# Tuning a minibinder against a bacterial protein

The target was a bacterial nucleotide modification associated domain-containing protein. Its binding site consisted mostly of loops, with a few helical residues among them.

Target sequence: MKIYSYMIDHDFGLAPNPFGPYCTIAVCKPNIRKSKNLKIGDWIIGTGSKSLEKSSGIKCVSKLIYAMKITEIIKLNKYFLDPRFEYKKPNMNGTLMTVFGDNIYFLDESDNWAQLDCAHRNKDGIYNAEHIRKDIGGENALISDLFYYFGQNAPQIPDYLSDVCHTTQGVKFVKPDELATQFVEWLQSNFQKGLQGLPISWTKYEK

Starting minibinder, 69 residues long: MKINLTKSEIKALKEANKSLDEEMLAISMKWGVTSSDNAPTKEEKKRFFEIIKIAVVISKILKIAESNQ

The two are predicted to dock like this:
């Protein structure tokens, strides 16, 4: 079992989207989402960055924002059509929870990729073609029904597990089976599953 | 199709949508809980998905009404 570890620069409940029965990643992180090495049963974890601390005012560097066990990997077009994930589609008249829905990409009648009205756009509200290209290039949505999302309540990762943290841009692949096993044992022994705190970036969100 | 709503009616629908989302979030905070005392009930799980259907209808009405100004 492998762990994919990265620092989170933005935590809006978009990627990961931790609400309801599933934690999902259907935007961002295209290199993780399309990876042929990613298997059912692997974990993805996110830790706080200095950038996220500055934008939010919440100390989160080296703290665990979320961890999710991959339980399904499905193509983005299947994610859009699956009735289980209808609630992941944005509601732009809702609260931040549904404004930041991640189920935004679909194939139109001409088999071209299109994007729903969503918060995943440029500051001026105009969609970003480069973001769309990167997002659909990830091919898959990652689904978890076994996850821990802490957000603003992110716990400190203990020193003996600190090697799970990535300290630069990009993604760290945690390949030692002992370290990965010890991390998951610590996580499952110490915390309740599910949504345990609100997204960090909601503290100073201005739209 | 055209729907004419007053400013007060639009405000009421937006407040209802926000209130429904807050209820959904409260249920979502329970969903990971494994203790029977704190886990969402079958009724709360049903309510979560019922709210989604209601919120979609409200958003559709608002989109039509706001596009008609």
């Amino acid at each position: 079992m492998k762990i994919y570890s990265y620092m989170i620069d933005h935590d809006f409940g978009l990627a990961p989207n931790p609400f309801g029965p599933y934690c999902t990643i259907a935007v961002c992180k295209p290199n993780i989402r399309k990876s042929k090495n990613l298997k059912i049963g692997d974990w993805i974890i996110g830790t706080g960055s200095k950038s996220l601390e500055k934008s939010s005012g919440i100390k989160c560097v080296s703290k665990l924002i979320y961890a999710m066990k991959i339980t399904e990997i499905i193509k983005l077009n299947k994610y859009f059509l699956d009735p289980r994930f209808e609630y992941k589609k944005p509601n732009m008249n809702g609260t931040l929870m549904t404004v930041f829905g991640d189920n935004i990409y679909f194939l139109d009648e001409s088999d071209n990729w299109a994007q729903l009205d969503c918060a995943h756009r440029n500051k001026d509200g105009i969609y970003n073609a480069e973001h769309i290209r990167k997002d659909i290039g990830g091919e898959n949505a990652l689904i978890s029904d076994l996850f821990y999302y802490f957000g603003q309540n992110a716990p400190q990762i203990p020193d003996y597990l600190s090697d799970v943290c990535h300290t630069t841009q990009g993604v760290k692949f945690v390949k030692p089976d002992e370290l990965a096993t010890q991390f998951v044992e610590w996580l499952q022994s110490n915390f309740q599953k599910g949504l345990q705190g609100l997204p960090i970036s909601w503290t100073k969100y201005e739209k | 199709m055209k729907i004419n709503l007053t400013k007060s009616e639009i405000k009421a629908l937006k407040e209802a949508n926000k209130s429904l989302d807050e209820e959904m979030l409260a249920i979502s905070m329970k969903w990971g809980v494994t203790s029977s005392d704190n886990a969402p009930t079958k009724e709360e799980k049903k309510r979560f998905f019922e709210i989604i259907k209601i919120a979609v209808v409200i958003s559709k009405i608002l989109k039509i009404a706001e596009s008609n100004q």

However plausible they may look, all structures and binding effects described here were computed, not measured.

At the start, the binder's first helix lay against target residues Asn93 to Thr98 and also reached the target's Phe19, Gly20, Leu195 and Leu198. The binder loop that followed touched target Gly20, Pro21 and Gln192, while the second helix met target Gly20, Pro21, Tyr87, Asn91 and Asn93. Each variant was made from the running best, initially this design.

## 1. K18N+F49A

In the prediction, K18N+F49A seemed to hurt binding, and the starting design was kept. On the binder's first helix, Asn18 still touched target Thr95 and added a hydrogen bond to target Lys207. On the second, alanine gave up the packing of binder Phe49 against target Pro21 and Tyr87. Binder Asp21 also lost touch with target Met97. The missing aromatic ring was a likely cost, although neither substitution was tested alone.

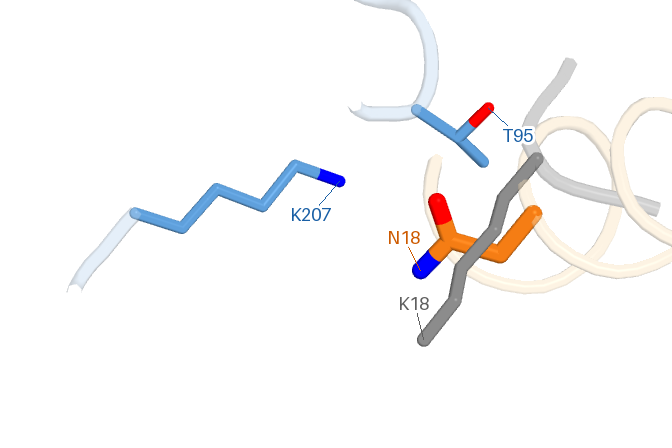
K18N beside target Thr95 and Lys207, with the old side chain gray, the new one orange and target residues blue. In every panel, a dashed line is a polar contact in that particular model; the text follows the consensus of the predictions, so the two can differ.

## 2. V56K+S59D

V56K+S59D was computed to be favorable for binding and became the running best. On the binder's second helix, Val56 had made no lasting contact, whereas the longer, positive Lys56 formed a salt bridge with target Glu86. Binder Ser59 had hydrogen-bonded to target Asn91; its aspartate replacement rested against that residue and bonded to target Asn93. Either substitution could have supplied the gain on this polar surface.

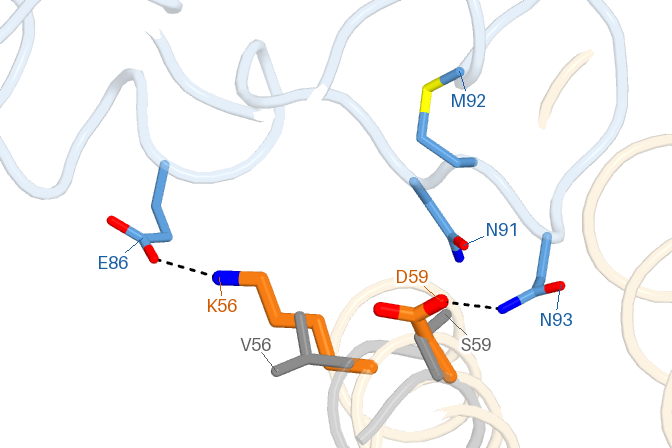
S59D and V56K with target Glu86, Asn91, Met92 and Asn93.

## 3. F49L+K56M

Upon F49L+K56M, the complex was predicted to form less readily, so the pair was dropped. Binder Leu49, though hydrophobic, did not maintain the ring's contacts with target Pro21 and Tyr87. Binder Met56 touched target Glu86 but had no charge for a salt bridge. A new hydrogen bond from binder Asn17 to target Asn91 apparently did not compensate. As in variant 1, removing binder Phe49 was a plausible cause.

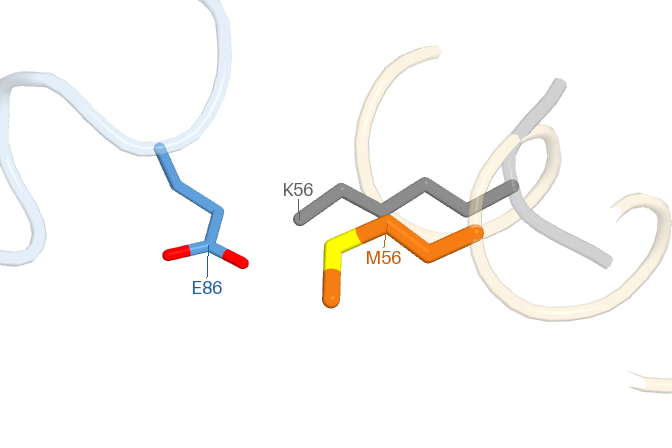
K56M next to target Glu86.

## 4. D21N+L25S+F49L+K56H

Judged against the running best, D21N+L25S+F49L+K56H had a far looser modelled hold and was discarded. On the first helix, binder Asp21 had hydrogen-bonded to target Thr95 and Thr98, including the former's backbone; asparagine bonded only to the latter. Binder Ser25 gained a bond to target Thr95 but lost leucine's hydrophobic contacts with target Phe19 and Leu198. Binder Leu49 again lacked a stable partner, and His56 traded the salt bridge for a bond to target Glu86's backbone. The damage could not be assigned to any one substitution.

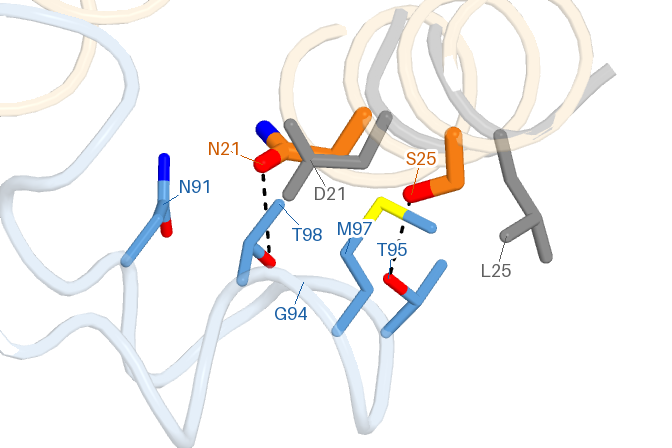
D21N and L25S with target Asn91, Gly94, Thr95, Met97 and Thr98, the old binder superimposed on the new pose.

## 5. D21S+S28I+W31L+V33Q

D21S+S28I+W31L+V33Q appeared to hurt predicted binding severely and was not kept. The binder could not be placed reliably, so its new contacts were unknown. Previously, binder Asp21 had bonded to the target threonines and binder Ser28 to the backbone of target Gly20. In the binder loop, Trp31 had covered target Gly20 and Pro21, while Val33 only grazed the surface. A shorter side chain at 21 and no hydroxyl at 28 may have undone the first helix's polar anchoring.

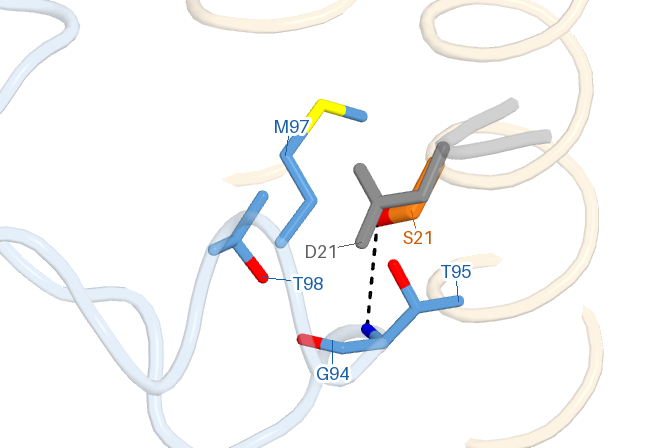
D21S with target Gly94, Thr95, Met97 and Thr98.

## 6. K56N

K56N had essentially no computed effect on binding, and lysine stayed. Binder Asn56 only brushed target Glu86, with no salt bridge. This lone substitution suggested that the bridge contributed little, as is common for charge pairs exposed to water. It also pointed, indirectly, toward S59D in variant 2 and F49L in variant 3 as the more influential changes.

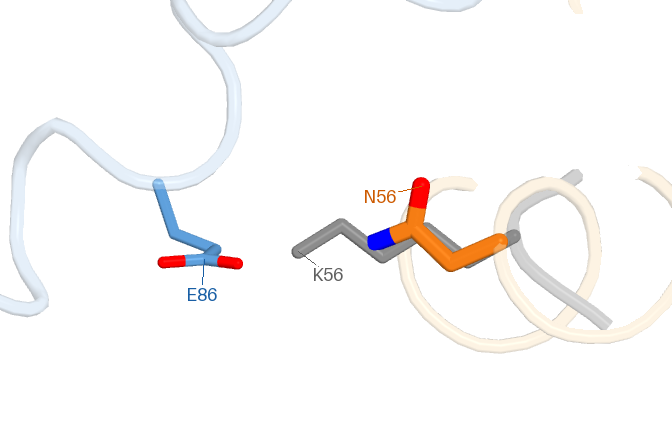
K56N next to target Glu86.

## 7. N38S

With N38S, the complex was expected to form about as readily, and the running best was unchanged. Neither asparagine nor serine at this binder loop position made lasting contact with the target. Binder Asp21 lost a hydrogen bond to target Thr95, without evident cost.

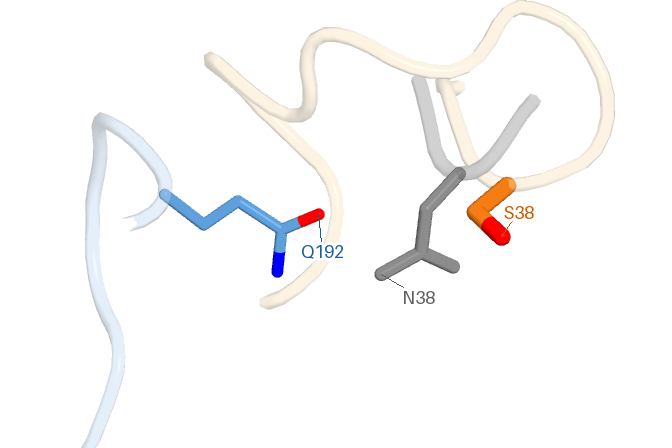
N38S shown with target Gln192.

## 8. D21Y+S28E

The predicted hold of D21Y+S28E was far looser than that of the running best, and it was rejected. No dependable bound arrangement emerged. Binder Asp21 and Ser28 had offered short polar groups to the target's threonines and Gly20 backbone, respectively. Bulky tyrosine and long, charged glutamate may not have fitted those close approaches.

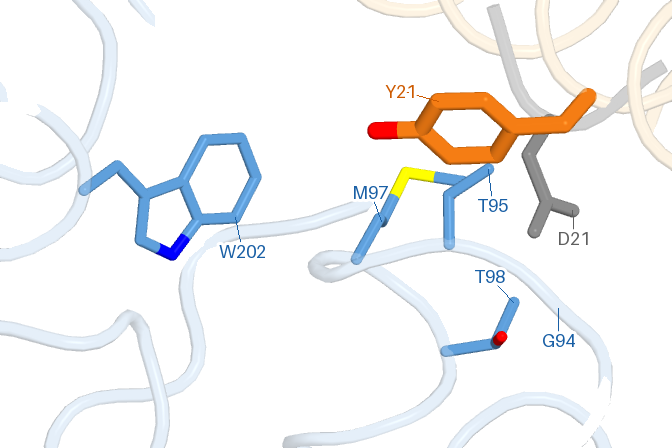
D21Y with target Gly94, Thr95, Met97, Thr98 and Trp202.

## 9. N17L+M29F

N17L+M29F seemed to help modelled binding, and both first-helix substitutions were carried forward. Binder Met29 had touched only target Leu195, whereas phenylalanine spread across target Leu195, Gln196, Gly197 and Leu198. Binder Leu17 replaced a hydrogen bond to target Asn93's backbone with simple packing, and binder Asp21 lost contact with target Gly94. A flat ring covering more of the target loop was an appealing explanation, but it was not isolated.

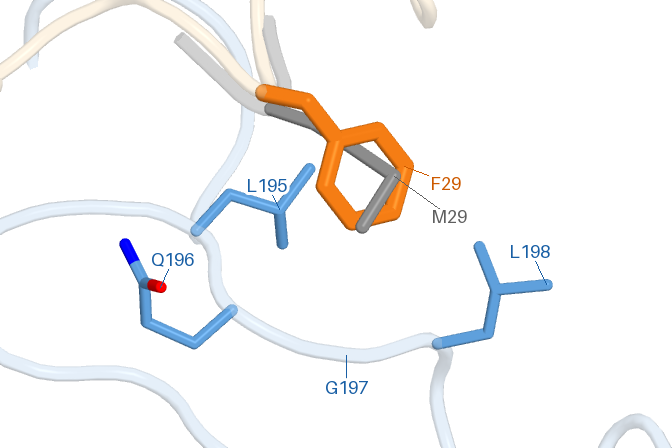
M29F with target Leu195, Gln196, Gly197 and Leu198.

## 10. L17H+F48Y

L17H+F48Y was roughly neutral for predicted binding and was not adopted. Binder His17 restored a bond to the backbone of target Asn93 and touched target Asn91 and Gly94. On the second helix, binder Tyr48 kept phenylalanine's contacts with target Gly20 and Tyr87 and bonded to the glycine's backbone, but lost target Pro21. New hydrogen bonds must repay the cost of displacing water, and these may only have broken even.

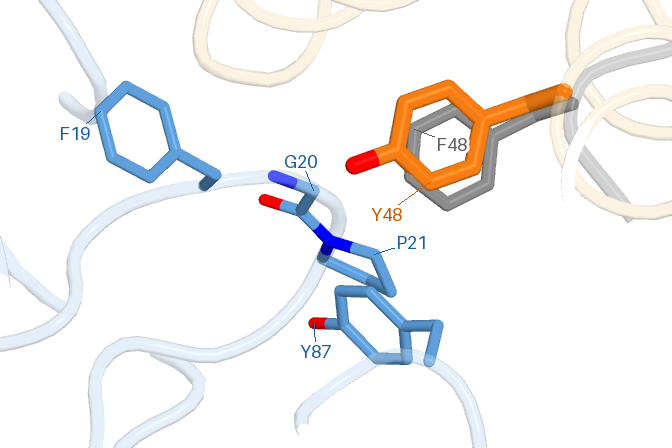
F48Y with target Phe19, Gly20, Pro21 and Tyr87.

## 11. D21H+F29R+V33D+K56I

After D21H+F29R+V33D+K56I, the modelled complex formed less readily, so the running best stood. Binder His21 bonded to target Thr98 but no longer to target Thr95. Binder Arg29 retained only target Leu198 from the ring's broad footprint. Binder Asp33 left target Gln192 and merely grazed target Lys193, while binder Ile56 touched target Glu86 without a salt bridge. Since variant 6 had tolerated losing that bridge, the other changes were likelier causes.

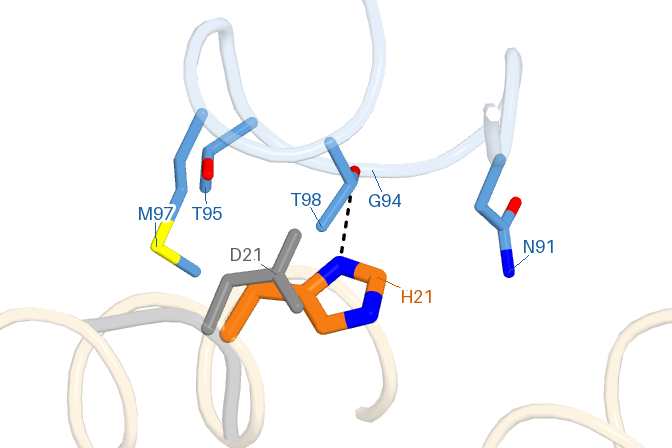
D21H with target Asn91, Gly94, Thr95, Met97 and Thr98.

## 12. I52V

Against the running best, I52V had a firmer predicted hold and took its place. Isoleucine and valine at this second-helix position both leaned on target Tyr87, so the contacts did not explain the gain. Perhaps the smaller side chain let the helix settle more comfortably.

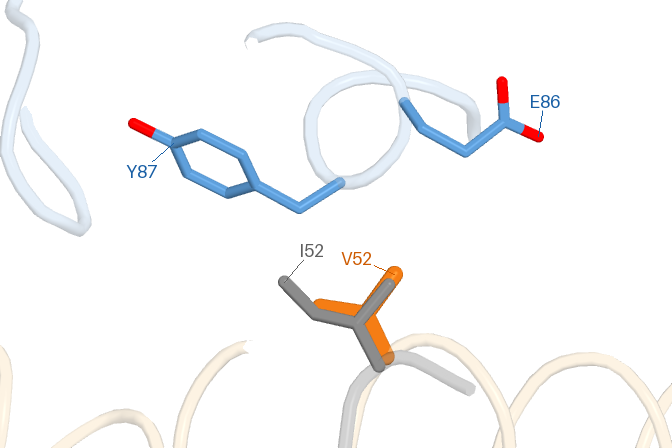
I52V beside target Glu86 and Tyr87.

## 13. K18H

K18H seemed not to matter for computed binding, and the variant was set aside. Binder Lys18 had rested on target Thr95. Histidine kept that contact, added target Gly94, and bonded to the backbones of target Asn93 and Gly94. Binder Lys56 also gained a bond to target Pro90's backbone. As in variant 10, extra hydrogen bonds brought no clear predicted benefit.

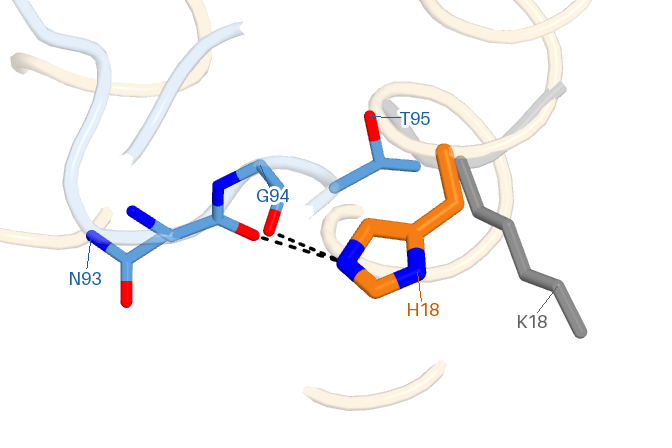
K18H with target Asn93, Gly94 and Thr95.

## 14. K18H+W31F+V33K+D37P

K18H+W31F+V33K+D37P was favorable for predicted binding, and all four substitutions were kept. Binder His18 repeated its contacts from variant 13. In the binder loop, Phe31 covered target Gly20 and Pro21 as tryptophan had, and Pro37, like the aspartate before it, had no stable target partner.

Binder Val33 had touched only target Gln192. Lysine also lay along target Lys193 and bonded to the backbones of target Lys193 and Leu195. A long side chain ending in an amino group suits backbone carbonyls, making V33K a likely contributor, though proline could also have helped by stiffening the loop.

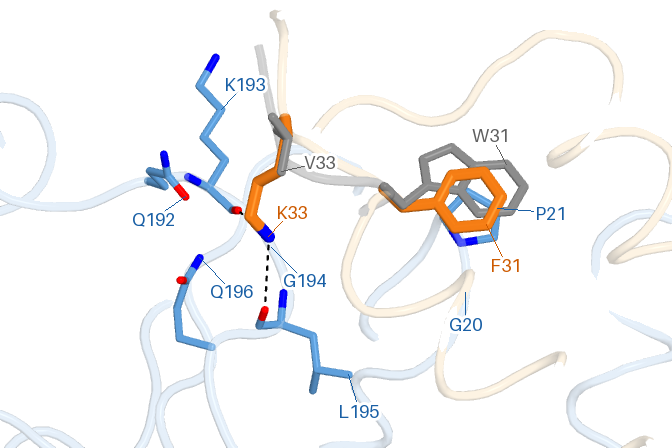
V33K and W31F with target Gly20, Pro21 and Gln192 through Gln196.

## 15. D21W+S28F+F29Y+F31T

Upon D21W+S28F+F29Y+F31T, the complex was computed to form far less readily, and none of these was retained. Binder Trp21 and Phe28 still touched the target, but their predecessors' hydrogen bonds to target Thr95, Thr98 and Gly20 were gone. Binder Thr31 lost the ring's packing on target Gly20 and Pro21, whereas binder Tyr29 preserved phenylalanine's contacts. Binder Leu17, His18 and Lys33 also shed contacts, although binder Lys56 gained a salt bridge to target Glu86. Added bulk apparently could not replace the lost interactions.

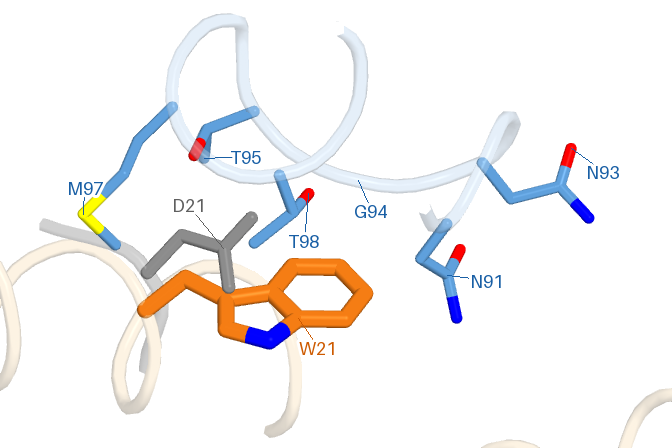
D21W with target Asn91, Asn93, Gly94, Thr95, Met97 and Thr98.

## 16. K33G

Compared with the running best, K33G had a far looser predicted hold, so lysine remained. Binder Gly33 only skimmed target Gln192 and Lys193, and the bonds to the target backbone disappeared. This single substitution showed how heavily the prediction depended on binder Lys33, although glycine's flexibility may have added to the loss.

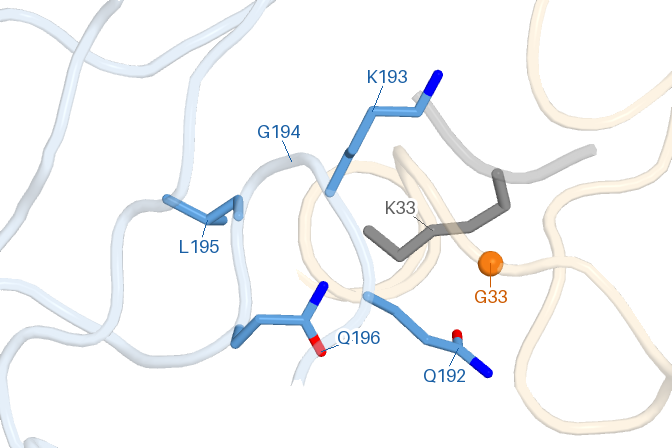
K33G with target Gln192 through Gln196.

## The best design and what the target wants

Variant 14 was the best overall, with far better predicted binding than the start. It carried N17L+K18H+M29F+W31F+V33K+D37P+I52V+V56K+S59D.

Final sequence: MKINLTKSEIKALKEALHSLDEEMLAISFKFGKTSSPNAPTKEEKKRFFEIVKIAKVIDKILKIAESNQ

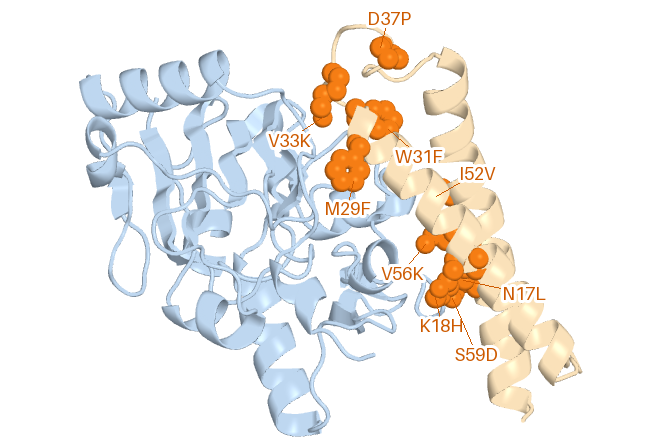
The whole final complex, with the target pale blue, the binder pale orange and side chains that differ from the start as orange spheres.

The predictions favored polar side chains matched to the target's loops. Binder Lys33, reaching the backbone of target Lys193 and Leu195, had the most direct support. Combined substitutions supported binder Asp21 against target Thr95 and Thr98, binder Ser28 against target Gly20, and binder Asp59 against target Asn91 to Asn93.

Around these, the predictions favored hydrophobic packing: binder Leu25 on target Phe19, Met97 and Leu198, and aromatic rings at binder positions 29, 31 and 49, facing target Leu195 to Leu198, Gly20 and Pro21, and Pro21 and Tyr87, respectively. That evidence also came from combinations, whereas the preference for valine over isoleucine at binder position 52 was isolated.

Binder positions 17, 18, 38, 48 and 56 each tolerated an alternative, and Lys56 ended up bonded to target Lys89's backbone and Asn91 instead of Glu86. The changes to avoid, on these predictions, were replacing binder Asp21, enlarging Ser28, removing the rings at 29, 31 or 49, and cutting Lys33 back to glycine.